Designing a nanobody against a BolA family protein

A helical tyrosine, offering both an aromatic ring and a hydroxyl group, marks this site on a BolA family transcriptional regulator from Pleurocapsales. Every structure here is a model, and every binding outcome is predicted from a modeled interface rather than measured.

Target sequence: MISPEQVQTMIQERLSNAEVKVVGDGQHFEAIIISPDFVGKTRVKQHQIVYGALQSELASETIHALSLKTYTPEAWQANGQTV

Starting nanobody: EVQLVESGGGLVQPGGSLRLSCAASGRTDNIFLMAWYRQAPGKGRELVAGITNGGRTNYADSVKGRFTISRDNAKNTLYLQMNSLRPEDTAVYYCVAFSVVLGPDDPDDSGIYKYWGQGTLVTVSS

Predicted starting complex, target first:
């Protein structure tokens, strides 16, 4: 059973310059990802970048379910929250 | 909303080669990963290879060095080049597309939907 911390580390290692926070119960995960690589991209494209980085784990079902909230650094700063 | 059509299966001698194709049509803009799976007679379905929109690939250990996945983004077509074929590669091969789905009531409620092709039979026999 994979932990939220393991999922967080995978995303952080595979997406340069991203700030990542993952919560979950080992089967269903929610990730918040902040990255300058999201600038100028639609939400679908931003989510595709994250899911693509996890292709092996999604295809093998190591990660069963993952929902995403994606932000540019500017959008995150305007939101007034920290990861 | 995504249709996948496989082709290129057939009968081949051990050591031979085949190239599988999968044409994707419909709402392909949300696809982030395409993959080949196979199912041998009397066995479960297994991942063979995957490729992202950006070209990052992944292979099952049993096919590394023999099979190559590739994608032509202009044609929305996925390929599997299969070399050095063995009898244990005999299976129905399925093209699969993984698509981002956003929730209708909450755009932050994302998920993944899988579209499957009909399959193409590969038989490796002397």
């Amino acid at each position: 059973m994979i932990s939220p911390e393991q999922v967080q580390t995978m995303i952080q290692e595979r997406l340069s310059n991203a700030e990542v926070k993952v919560v979950g119960d080992g089967q269903h995960f929610e990730a918040i990802i902040i990255s300058p690589d999201f600038v100028g991209k639609t939400r679908v494209k931003q989510h595709q970048i994250v899911y693509g980085a996890l292709q092996s784990e999604l295809a093998s079902e190591t990660i069963h379910a993952l929902s995403l909230k994606t932000y540019t650094p500017e959008a995150w700063q305007a939101n007034g929250q920290t990861v | 909303e995504v249709q996948l059509v496989e082709s290129g299966g057939g009968l081949v001698q051990p050591g031979g080669s085949l190239r599988l194709s999968c044409a994707a049509s419909g709402r392909t803009d949300n696809i982030f990963l395409m993959a080949w799976y196979r199912q041998a007679p009397g066995k479960g379905r297994e991942l063979v290879a995957g490729i992202t929109n950006g070209g990052r690939t992944n292979y099952a250990d049993s096919v590394k060095g023999r099979f190559t996945i590739s994608r032509d983004n202009a044609k929305n077509t996925l390929y599997l080049q299969m070399n050095s074929l063995r009898p244990e590669d005999t299976a129905v091969y399925y093209c699969v597309a993984f698509s981002v789905v956003l929730g209708p009531d909450d755009p932050d409620d994302s998920g993944i939907y899988k579209y499957w092709g009909q399959g193409t039979l590969v038989t490796v026999s002397s």

Numbering runs sequentially along each chain and follows no antibody scheme. At the start, binder F32, V100 and I112 surround that tyrosine, target Y51, while the CDR1 backbone hydrogen-bonds to target Q48. All replacements are in the binder, and each trial is built on and compared with the best design so far.

1. Problem: D109 in CDR3 has no lasting target contact. Does D to K at position 109 make binding tighter or looser? Solution: Tighter, by prediction, and the replacement is kept. K109 rests against target S67, and binder S110 gains a backbone-to-backbone hydrogen bond with target L68. Removing a negative charge near target E30 may help the loop settle against this strand.

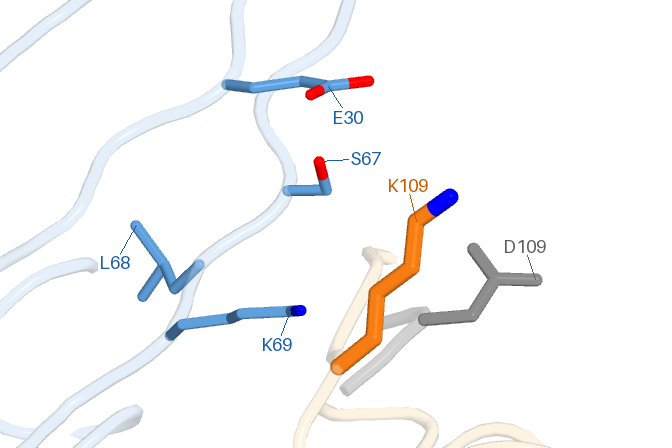
D to K at position 109, with the old side chain gray, the new one orange, and target E30, S67, L68 and K69 blue. Here and below, any dashes link polar atoms that lie close in one sampled model; the text counts only contacts that most of the models share.

2. Problem: N53 in CDR2 grazes target Q48, and V100 in CDR3 lies against target H47, Q48 and Y51. Would N to S at position 53 with V to A at position 100 be a step backward? Solution: Yes, predicted binding worsens, and both are dropped. S53 makes no lasting contact, A100 reaches only Y51, and hydrogen bonds from binder I31 to target Q48 and binder R56 to target Q55 disappear. Alanine may underfill the space, though neither replacement is tested alone.

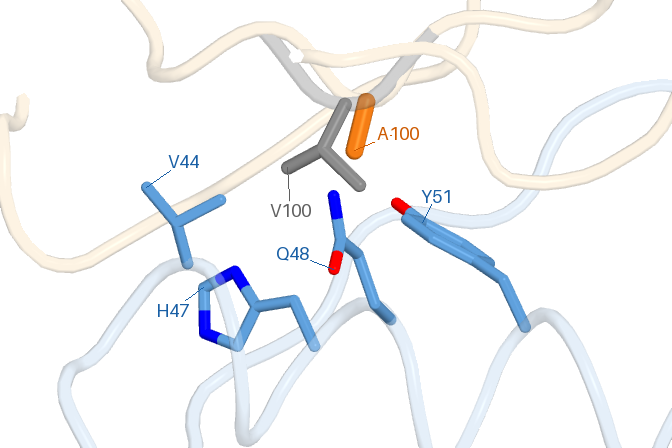
V to A at position 100, beside target V44, H47, Q48 and Y51.

3. Problem: In CDR3, F98 leans on target A59 and D108 forms a salt bridge with target R43. Would F to W at position 98 with D to S at position 108 mature affinity? Solution: No, predicted affinity erodes sharply, and neither is kept. The variant cannot be placed reliably on the target. The larger ring or the missing charge could be responsible.

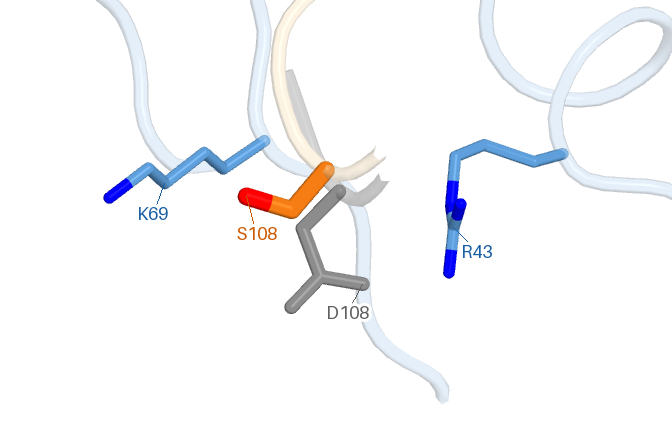
D to S at position 108, beside target R43 and K69.

4. Problem: G50 in CDR2 brushes target Q55, while S110 in CDR3 hydrogen-bonds to target H47, Y51 and the L68 backbone. Does G to Q at position 50 with S to R at position 110 leave binding intact? Solution: No, predicted binding is badly impaired, and both are dropped. No dependable arrangement emerges. Both replacements enlarge small residues, so crowding at either is plausible.

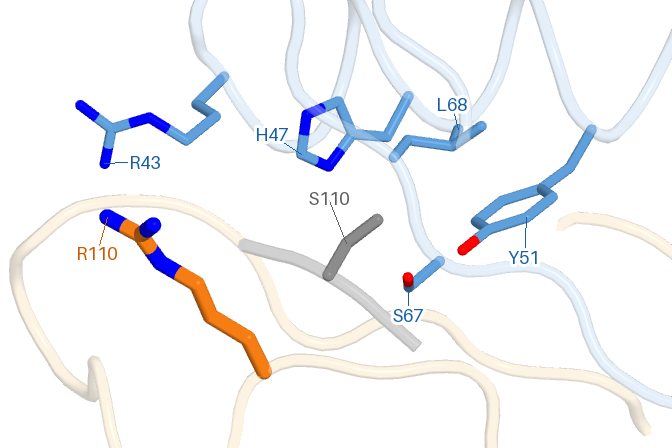
S to R at position 110, laid onto the earlier design's pose beside target H47, Y51 and L68.

5. Problem: F32 in CDR1 nestles against target Q48, Y51 and L58. Is F to Y at position 32 expected to enhance or reduce affinity? Solution: It is expected to reduce it greatly, so F32 stays. The modeled complex is uncertain. Tyrosine adds only a hydroxyl, which may find neither room nor a partner in this largely nonpolar spot.

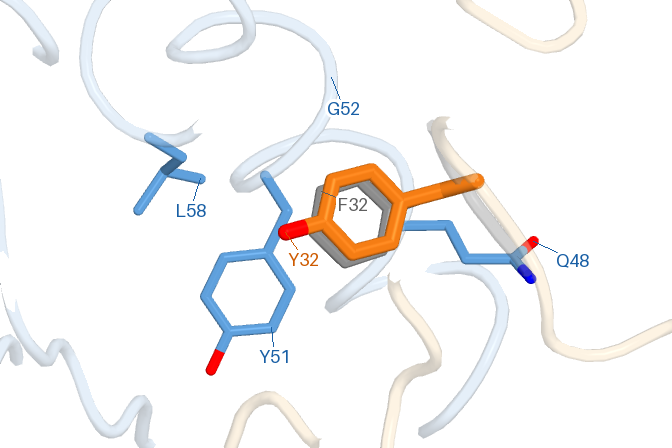
F to Y at position 32, beside target Q48, Y51, G52 and L58.

6. Problem: Binder D108 pairs with the charge of target R43. What is the verdict on D to F at position 108? Solution: Neutral in the prediction, so D108 stays. The ring lies against target R43 and Y71, perhaps compensating for the salt bridge. That bridge looks dispensable, which casts suspicion on W98 in trial 3 without settling the matter.

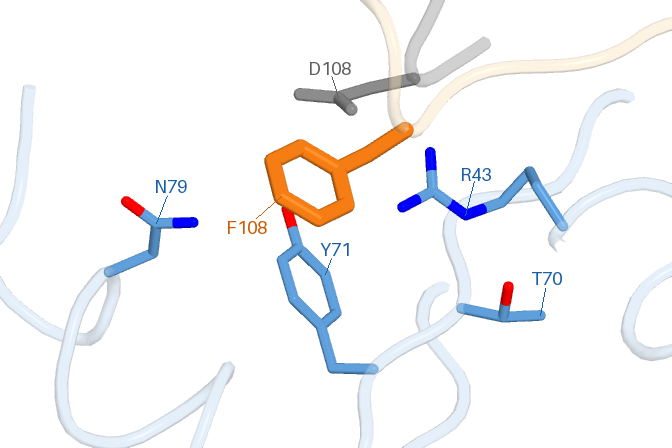
D to F at position 108, beside target R43 and Y71.

7. Problem: I112 in CDR3 sits against target Y51 and L58. Does I to L at position 112 tighten or loosen binding? Solution: Predicted binding is far looser, and I112 stays. No trustworthy placement is found. The two residues are equal in size, so the position of the branch probably matters.

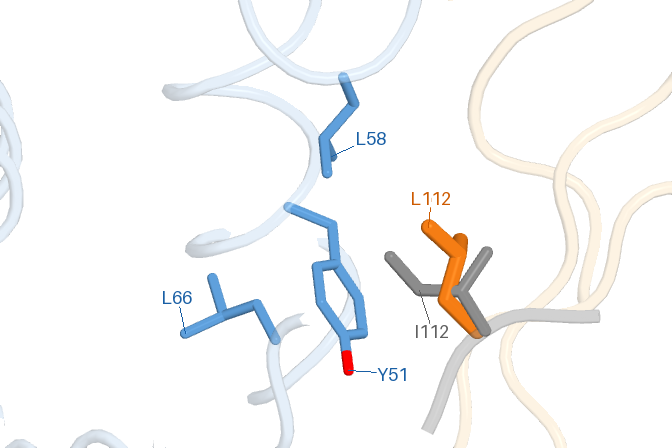
I to L at position 112, beside target Y51, L58 and L66.

8. Problem: Binder S110 hydrogen-bonds to target H47, Y51 and the L68 backbone. Would S to F at position 110 be a step backward? Solution: Yes, predicted binding worsens greatly, and serine stays. The model offers no reliable complex. Phenylalanine lacks the hydroxyl and is probably too bulky, as arginine may be in trial 4.

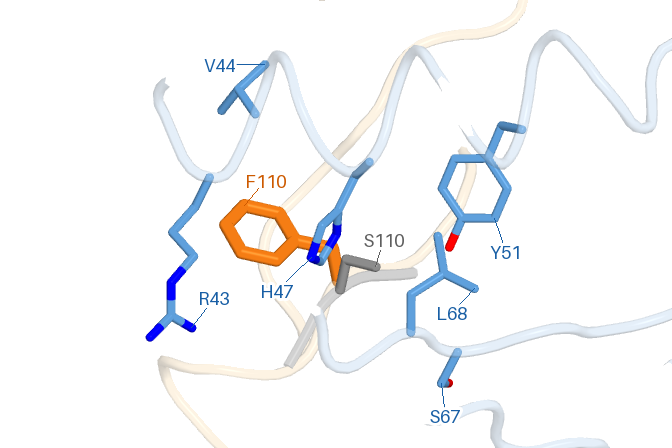
S to F at position 110, beside target H47, Y51 and L68.

9. Problem: G111 in CDR3 skims target Y51 and L66. Would G to M at position 111 mature affinity? Solution: No, predicted affinity stays flat, and glycine remains. Methionine only brushes those residues and target S67, apparently burying too little surface to help.

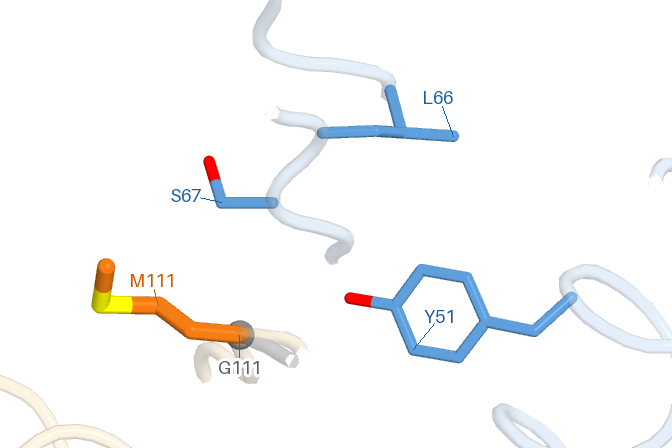
G to M at position 111, beside target Y51, L66 and S67.

10. Problem: R56 in CDR2 hydrogen-bonds to target Q55 and the G52 backbone, while Y113 in CDR3 has no persistent contact. Does R to S at position 56 with Y to K at position 113 leave binding intact? Solution: Yes, predicted binding improves, and both are carried forward. Binder S56 retains just the backbone bond to Q55, K113 makes no lasting contact, and binder N58 loses its bond to Q55. These contacts do not explain the gain, and neither replacement can be credited alone.

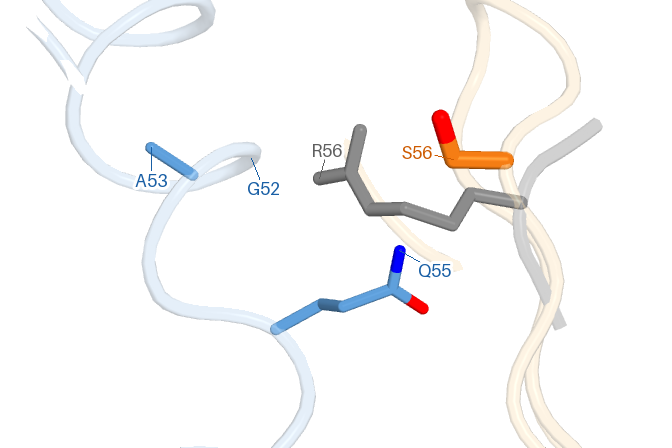
R to S at position 56, beside target G52, A53 and Q55.

11. Problem: N58 in CDR2 now grazes target Q55 and S56, and binder I112 meets target Y51 and L58. Is N to E at position 58 with I to L at position 112 expected to enhance or reduce affinity? Solution: A large reduction is expected, and both are dropped. E58 hydrogen-bonds to target S56, but L112 loses target L58, and binder S56 loses its backbone bond to Q55. Trial 7 suggests that leucine alone could account for the decline.

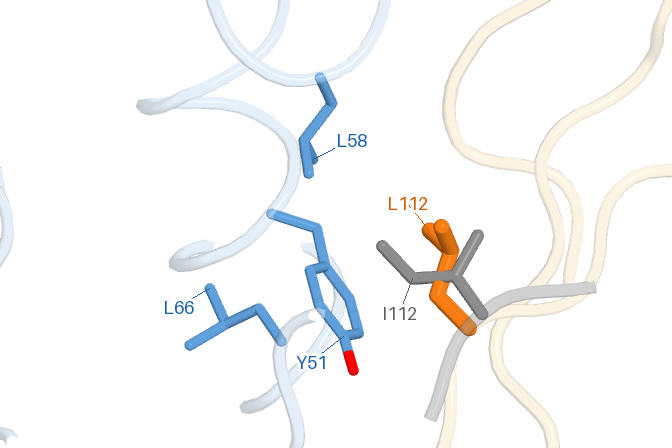
I to L at position 112, with target Y51, L58 and L66.

12. Problem: L102 in CDR3 touches target V44 in the starting design but now has no stable contact. What is the verdict on L to F at position 102? Solution: Strongly beneficial in the prediction, and it is kept. F102 spreads across target R43, V44 and H47. Binder S56 adds a hydrogen bond to target Q55, and binder S110 settles against target Y51. The broad ring probably covers helix surface that leucine cannot hold.

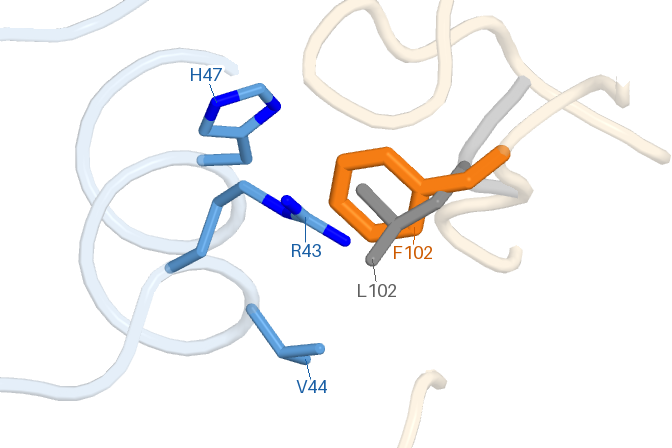
L to F at position 102, beside target R43, V44 and H47.

13. Problem: Binder I112 still touches target Y51 and L58. Does I to V at position 112 make binding tighter or looser? Solution: Neither; it is predicted to bind about as well, and isoleucine stays. Valine keeps Y51 and loses L58, so losing L58 cannot by itself explain leucine's result. Branching at the beta carbon, shared by valine and isoleucine, may be what fits.

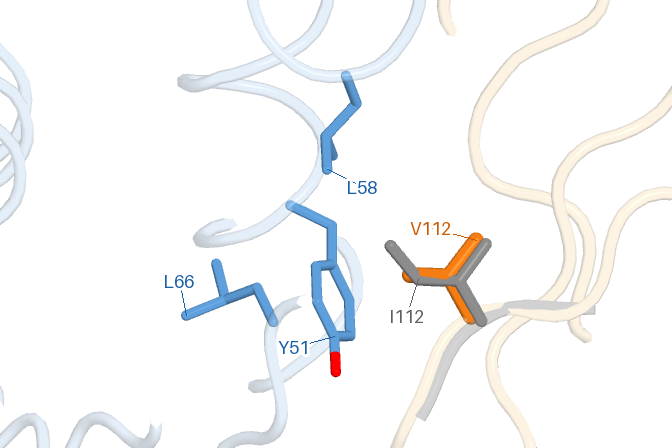
I to V at position 112, beside target Y51, L58 and L66.

14. Problem: Binder K109 now forms a salt bridge with target E30 and lies along target S67 and K69. Would K to R at position 109 be a step backward? Solution: No, the prediction is more like standing still, and lysine remains. Arginine keeps these contacts and hydrogen-bonds to S67, but repulsion from nearby K69 may cancel the benefit.

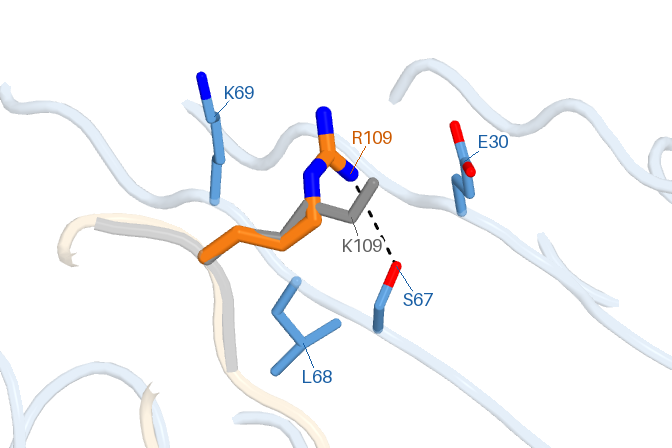
K to R at position 109, beside target E30, S67 and K69.

15. Problem: Binder D108 still bridges to target R43. With F102 present, would D to F at position 108 mature affinity? Solution: No, computed affinity is again flat, and aspartate stays. The ring rests on R43, seemingly an even trade for the charge pair.

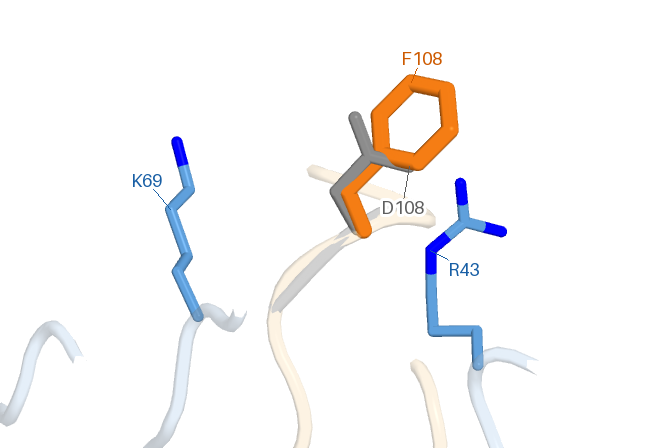
D to F at position 108, beside target R43 and K69.

16. Problem: Binder S56 hydrogen-bonds to target Q55 through both backbone and side chain. Does S to T at position 56 leave binding intact? Solution: Yes, predicted binding is essentially untouched, and serine stays. Threonine keeps only the backbone bond, suggesting that the side-chain bond adds little.

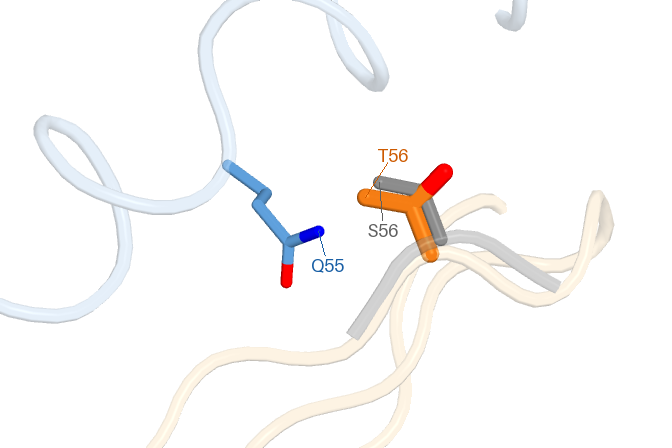
S to T at position 56, beside target Q55.

17. Problem: Binder G50 lightly touches target Q55. Is G to S at position 50 expected to enhance or reduce affinity? Solution: It is expected to do neither, so glycine remains. Serine hydrogen-bonds to Q55 and binder N58 to target S56, while binder S110 loses its packing against target Y51. The new bonds may merely replace bonds to water.

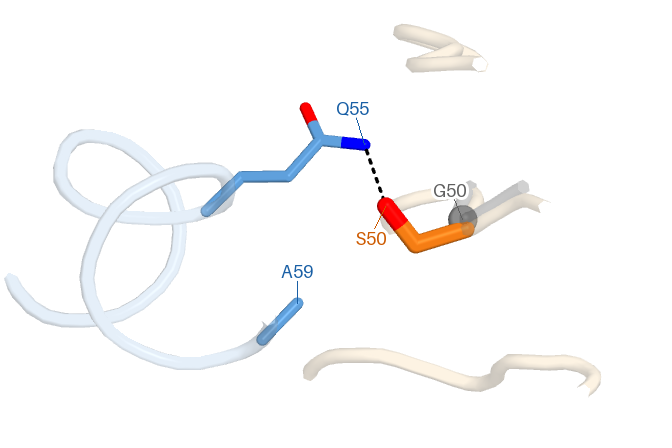
G to S at position 50, beside target Q55 and A59.

18. Problem: Binder F32 contacts target Q48, Y51 and L58, and binder G111 skims target Y51 and L66. What is the verdict on F to I at position 32 with G to S at position 111? Solution: Strongly detrimental in the prediction, and both are dropped. S111 gains a backbone hydrogen bond to Y51, but I32 misses L58, and binder N30 and I31 lose their backbone bonds to Q48. Removing the ring may unseat CDR1, although the two effects are not separated.

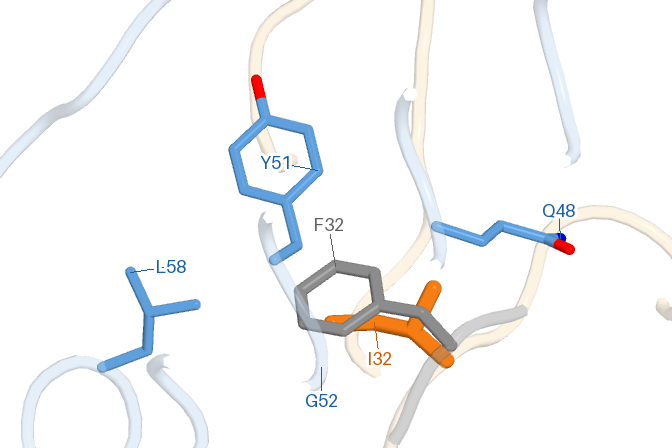
F to I at position 32, beside target Q48, Y51, G52 and L58.

The best design overall carries R to S at position 56, L to F at position 102, D to K at position 109 and Y to K at position 113. It is predicted to bind far better than the start, with a confidently modeled interface.

Final sequence: EVQLVESGGGLVQPGGSLRLSCAASGRTDNIFLMAWYRQAPGKGRELVAGITNGGSTNYADSVKGRFTISRDNAKNTLYLQMNSLRPEDTAVYYCVAFSVVFGPDDPDKSGIKKYWGQGTLVTVSS

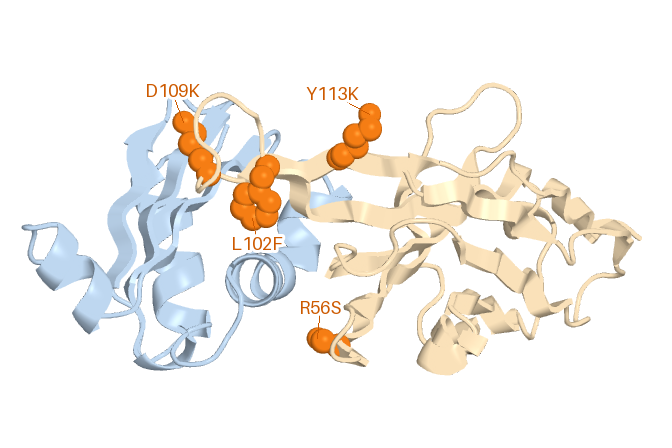
The final complex, with the target pale blue, the binder pale orange and the side chains that differ from the start as orange spheres.

What does this target want from a binder? The predictions favor closely fitted nonpolar side chains along the helical surface from target R43 to L58: phenylalanine at binder positions 32 and 102, valine at 100, and isoleucine or valine at 112. They favor a small serine at 110 to bond with target H47 and Y51, and lysine or arginine at 109 facing target E30. Backbone bonds from CDR1 to target Q48 and from binder position 56 to target Q55 accompany this core.

Binder positions 56, 108 and 111 tolerate some variety, and extra hydrogen bonds do not reliably help. The predictions disfavor tyrosine at 32, leucine at 112 and bulk at 110. Isoleucine at 32, glutamine at 50, tryptophan at 98 and alanine at 100 also warrant caution, though each is tried only alongside another replacement.